Editing an antibody Fv against a bacterial ArsR-family regulator

The target was a bacterial transcriptional regulator of the ArsR family: MRPDGPRHSYELYIRASAGAVWAVLTDDAKTPLYQHFNMRSQSEFRVGGAVSWLMGEMTAVAGVIEEFVPPARMVMRFRALWSPEVAADKPSRVTWELTPLAENACRLRLIHDDFGGETATAATVTDGWPEALSRLKTLVETGEPFFLPARG

Starting Fv (numbered sequentially along each chain; its residues carry H: or L:, the target's no prefix): VH: EVQLVESGGDLVKPGGSLKLSCAASGFKFSKYDMSWVRQTPDKRLEWVATIDDVIGETYYPDTVKGRFTISRDNAKNTLYLQMSSLKSEDTAMYYCTRFRPPLPYTKNSKFYWGQGTSVTVSS VL: NIMMTQSPSSLAVSAGEKVTMNCKSSQSLLRFFFGLNLLAWYQQKPGQSPKLLIYWGSYRQSGVPDRFTGSGSGTDFTLTISSVQTEDLAVYYCHQHYGFTPFTFGGGTKLEIK

All structures and effects on binding here are a prediction model's estimates, and none was measured.

With H:Y59→K + L:F100→H, the target was predicted to find the binder a far looser partner. H:Y59 in CDR-H2 had only grazed F147, and lysine made no steady contact. In CDR-L3, histidine brushed P149 and A150, much as phenylalanine had brushed N38, A150 and R151. The H:K28 backbone lost its hydrogen bond to E57, but these small shifts hardly explained so large a drop. The starting sequence remained the working design.

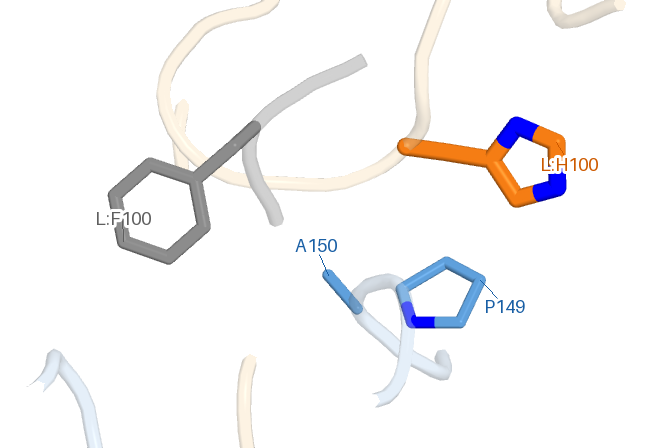
L:F100→H near P149 and A150, with the old binder laid onto the new pose; old side chains are gray, new ones orange and target residues blue. In every panel, a dashed line is a polar contact in that particular model; the discussion ignores those that don't recur across predictions.

As a result of H:L103→Y + H:Y105→M + L:Y98→L, much predicted affinity was lost. In CDR-H3, H:L103 had rested on M58, A60 and W82, and H:Y105 on P84 and A87, while L:Y98 had scarcely reached A150. The variant could not be placed reliably on the target, so the cause stayed unclear. It was dropped.

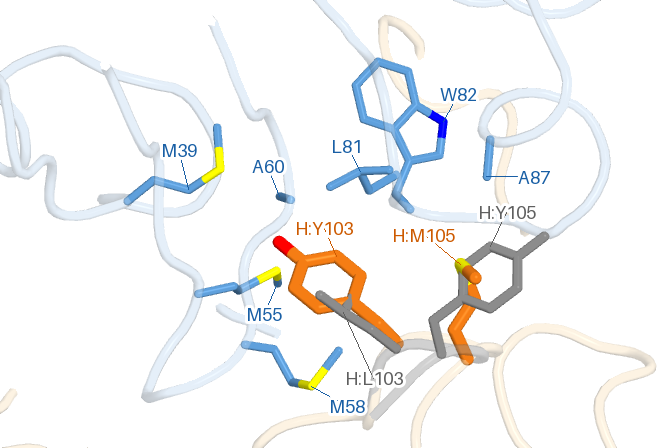
H:L103→Y and H:Y105→M with M58, A60, W82 and A87.

H:D52→Y + L:F33→N + L:G99→L sharply weakened modelled binding and was discarded. Again no trustworthy pose emerged. H:D52 and L:G99 had made little or no contact, whereas L:F33 in CDR-L1 had nestled among H36, W82, V125, G128 and W129. A small polar asparagine would probably fill that largely nonpolar pocket poorly, although the other edits added bulk that could also have interfered.

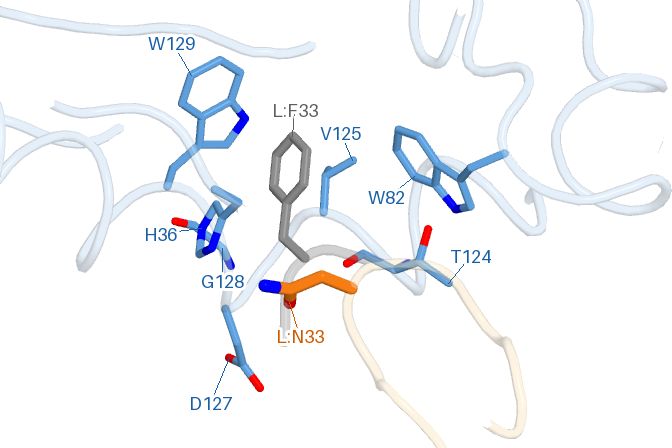
L:F33→N with H36, W82, V125, G128 and W129.

When H:K31→Y + L:W56→M was introduced, predicted binding improved. The CDR-H1 lysine had held its positive charge close to R40. Tyrosine removed that repulsion and lay against R40, G56 and E57, though a backbone hydrogen bond to R40 disappeared. In CDR-L2, methionine gave up the tryptophan's contact with F37. Charge relief was a plausible reason for the gain, but the edits were not separated. Both entered the working design.

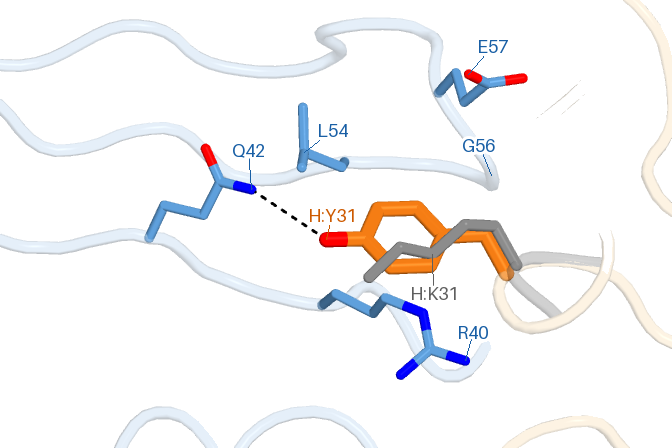
H:K31→Y with R40, G56 and E57.

What L:L36→H did, basically, was reduce computed binding. This CDR-L1 leucine had leaned on W82; histidine instead touched S83 and hydrogen-bonded to it. Nearby, L:F33 gained a backbone hydrogen bond with T124, but L:F34 lost H36 and M39. The new polar bonds apparently did not repay the lost packing, and leucine stayed.

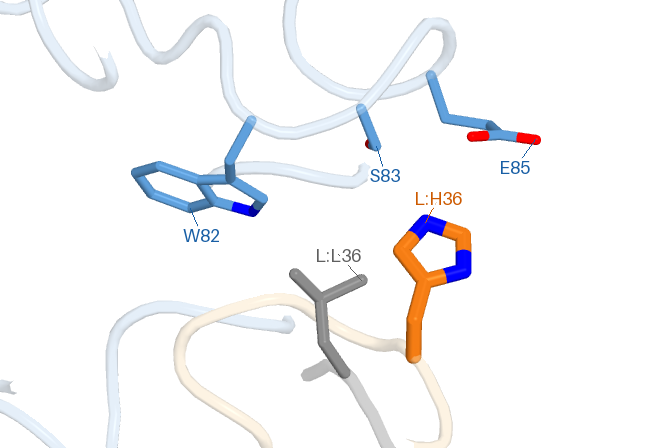
L:L36→H with W82, S83 and E85.

With H:S109→I + L:F100→I, binding would probably be compromised, according to the prediction. Isoleucine in CDR-H3 firmed up a marginal contact with M58. However, L:F100 had by now spread across F37, N38, F147, L148 and P149, and its replacement kept only F147. Losing the broad ring may have outweighed the added contact. Neither edit was kept.

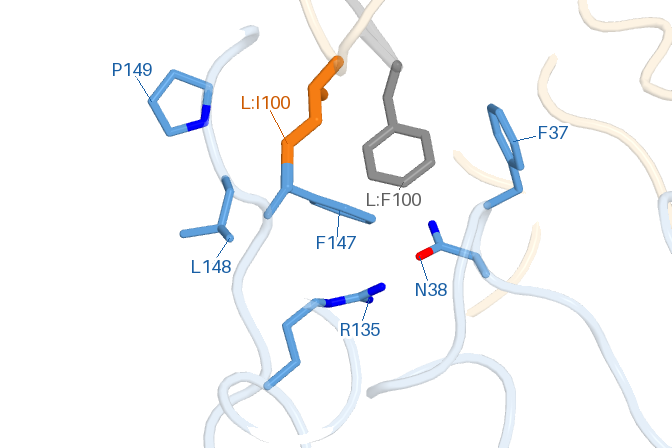
L:F100→I with F37, N38, F147, L148 and P149.

With H:E57→R + H:Y105→W + L:F32→K, the target was predicted to find the binder a tighter partner. Arginine in CDR-H2 only skimmed F147, as glutamate had. Tryptophan retained L81 but not the tyrosine's contacts with S83 and A87, while neighbouring H:P104 gained W82. L:F32 had made no steady contact, and lysine just reached D127 and G128. Positive charge near D127 might have helped, but the contacts gave no clear explanation. All three edits were carried forward.

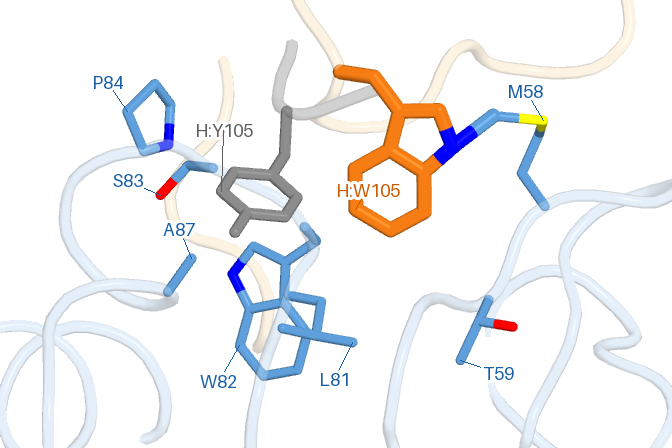
H:Y105→W with L81, S83, P84 and A87.

As a result of H:L103→M + L:K32→Y, computed affinity fell. Methionine kept the leucine's contacts with M58, A60 and W82, exchanging M55 for T59 and L81. Tyrosine remained as marginal to D127 and G128 as lysine had been. Since packing was largely preserved, losing the charge near D127 was one possible cause. The working design stood.

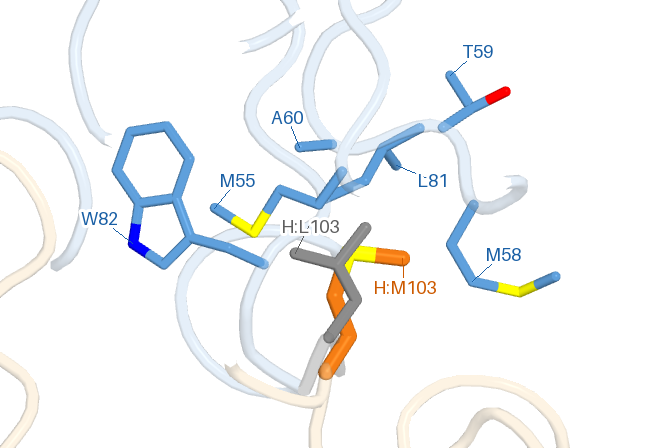
H:L103→M with M55, M58, T59, A60, L81 and W82.

H:D53→Y improved predicted binding. The CDR-H2 aspartate had formed a salt bridge with R40, whereas tyrosine hydrogen-bonded to the backbone of N38 and R40. Around it, H:Y31 gained a hydrogen bond to R40, H:P101 met M55 and L:F33 reached F78, while H:S30 and H:R100 lost hydrogen bonds. The salt bridge was dispensable in this setting, perhaps because a longer side chain could reach the target backbone and let its neighbours settle. The edit joined the working design.

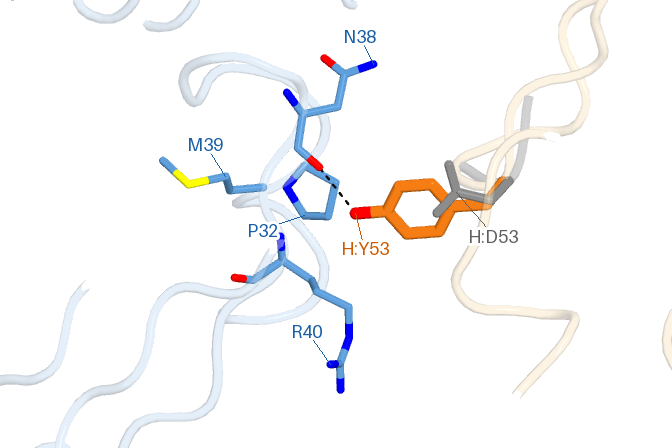
H:D53→Y with N38, M39 and R40.

When H:Y32→M + L:F33→Q was introduced, modelled binding was greatly weakened. H:Y32 in CDR-H1 had covered G56 and E57 and hydrogen-bonded to both the side chain and backbone of E57. Methionine, with no hydroxyl, merely grazed G56. Glutamine touched H36, D127 and G128 but lost the phenylalanine's contacts with F78, W82, V125 and W129, along with the backbone bond to T124. Either loss could have mattered, and the pair was rejected.

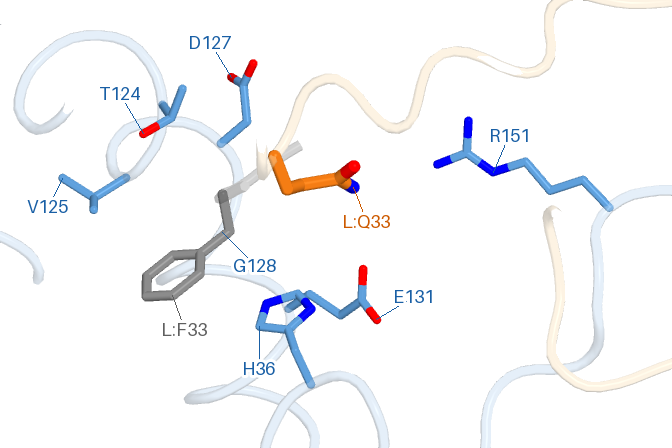
L:F33→Q with H36, T124, D127 and G128.

What H:I55→K + L:R31→L + L:Y59→F did was cut predicted binding steeply. Lysine in CDR-H2 left F147 for L33 and a salt bridge with E144. Leucine in CDR-L1 kept F37 but could not replace the arginine's salt bridge with E131. In CDR-L2, phenylalanine lost both the tyrosine's hydrogen bond to E85 and its contact with P84. One new charge pair seemed poor compensation for these losses, and none of the edits was retained.

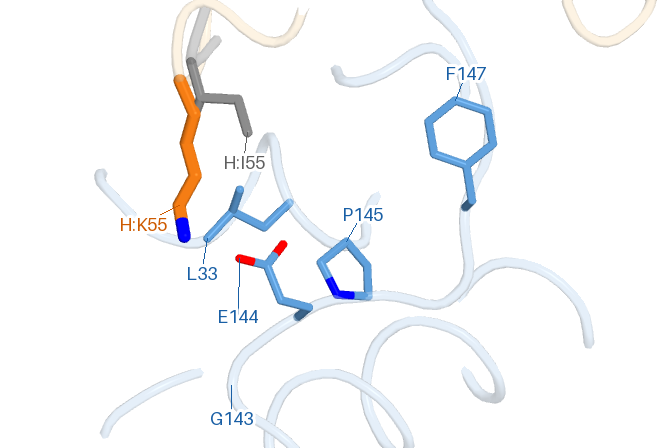
H:I55→K with L33, E144 and F147.

With H:K28→N + H:L103→M + H:W105→M, binding would probably be about the same, the model suggested. Asparagine preserved the packing and backbone hydrogen bond to E57, an interaction that needs no lysine charge. H:L103 had by then touched only M58, and methionine added M55, A60 and W82. H:M105 lost the tryptophan's current contacts with S83, P84 and A87. Gains and losses may have cancelled, and the working design was unchanged.

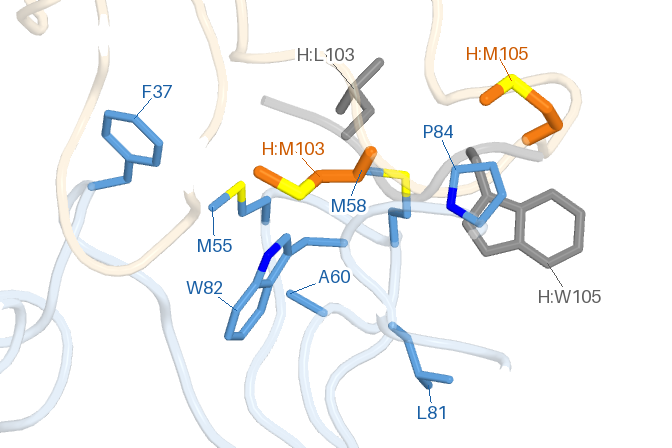
H:L103→M and H:W105→M with M55, M58, A60, W82 and P84.

With H:Y32→D + H:P101→A + L:P102→G, the target was predicted to find the binder a looser partner. Aspartate lost the tyrosine's hold on E57 and barely reached G56. Alanine in CDR-H3 kept F37 but lost M55, and the CDR-L3 position remained peripheral. The missing tyrosine was again a suspect, although removing two prolines could also have loosened the loops. The set was dropped.

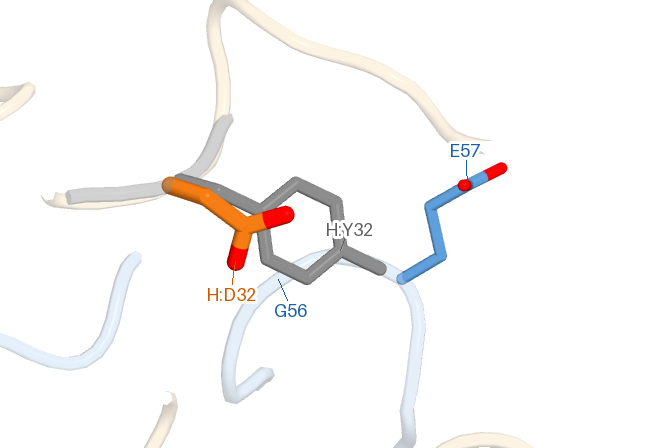
H:Y32→D with G56 and E57.

As a result of H:P104→F + L:G99→W, predicted affinity was essentially neither gained nor lost. Proline had only brushed W82, and glycine had made no steady contact. The new rings lay against M58 and L81, and against L148 and P149, respectively, while H:V54 lost N38. Extra nonpolar contact brought no evident benefit, so neither edit was adopted.

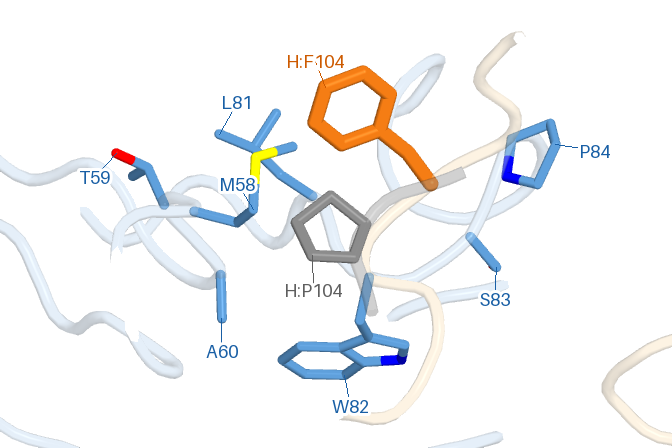
H:P104→F with M58, L81 and W82.

H:T106→N had no appreciable effect on computed binding. The CDR-H3 threonine had rested on M58, which asparagine scarcely touched. H:S109 picked up M58, possibly compensating, and threonine was retained.

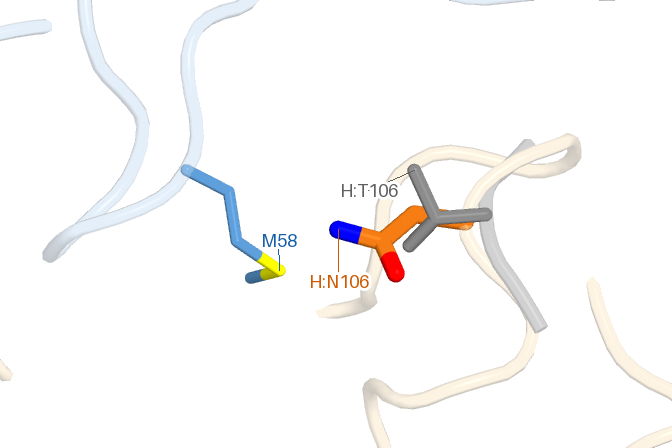
H:T106→N with M58.

When H:Y32→Q + L:F34→Y + L:F100→L was introduced, predicted binding was severely weakened. Glutamine lost the hydrogen bonds to E57, and leucine lost F37. L:F34 had been surrounded by H36, F37, M39, M55 and W82, with a backbone hydrogen bond to W82; tyrosine kept only F37. Its hydroxyl may have fitted poorly in that snug site, though the other edits could share responsibility. The L:R31 salt bridge with E131 also vanished, and the set was rejected.

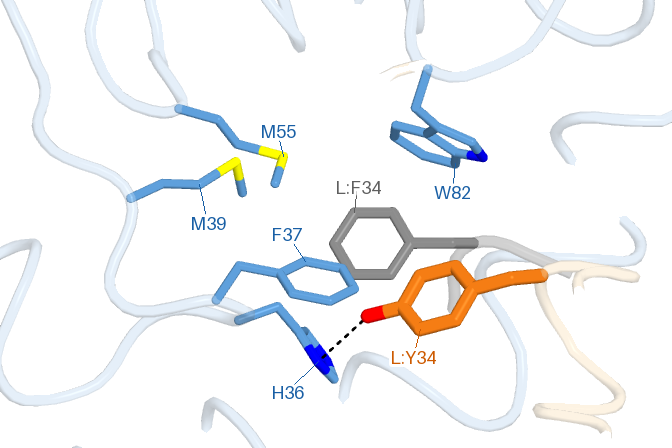
L:F34→Y with H36, F37, M39, M55 and W82.

The best design came from step nine and carried H:K31→Y + H:D53→Y + H:E57→R + H:Y105→W + L:F32→K + L:W56→M. It was predicted to bind far better than the start, with a confidently modelled interface: VH: EVQLVESGGDLVKPGGSLKLSCAASGFKFSYYDMSWVRQTPDKRLEWVATIDYVIGRTYYPDTVKGRFTISRDNAKNTLYLQMSSLKSEDTAMYYCTRFRPPLPWTKNSKFYWGQGTSVTVSS VL: NIMMTQSPSSLAVSAGEKVTMNCKSSQSLLRKFFGLNLLAWYQQKPGQSPKLLIYMGSYRQSGVPDRFTGSGSGTDFTLTISSVQTEDLAVYYCHQHYGFTPFTFGGGTKLEIK

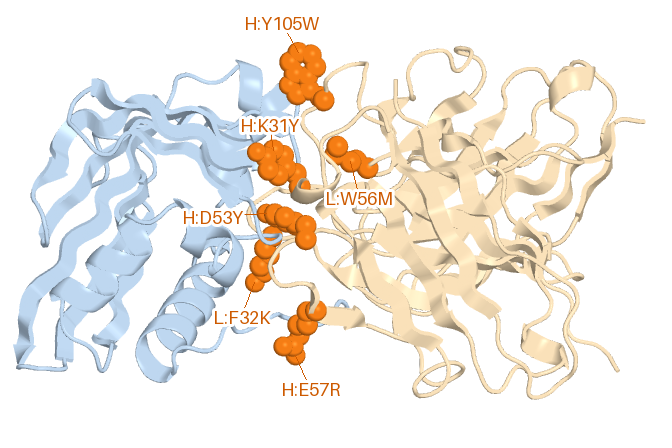
The final complex, with the target pale blue, the binder pale orange and side chains that differ from the start as orange spheres.

For this target, the predictions favored a nonpolar CDR-L1 core: phenylalanine at L:33 in the pocket lined by F78, W82, V125 and W129, phenylalanine at L:34 among H36, F37, M39 and M55, and leucine at L:36 against W82. They also favored tyrosines at H:31, H:32 and H:53, offering rings and hydrogen bonds to N38, R40 and E57. The best design retained L:R31 against E131, L:Y59 against E85, H:I55 on F147 and L:F100 on F37. CDR-H3 covered M55 and M58 with mostly nonpolar side chains and tolerated some variation.

The predictions argued against polar replacements in the CDR-L1 core, positive charge beside R40, removing the rings of H:Y32 or L:F100, and trading established packing for a new hydrogen bond or salt bridge. Only the preferences at H:53 and L:36 and the tolerance at H:106 came from single edits; the rest were inferred from combinations.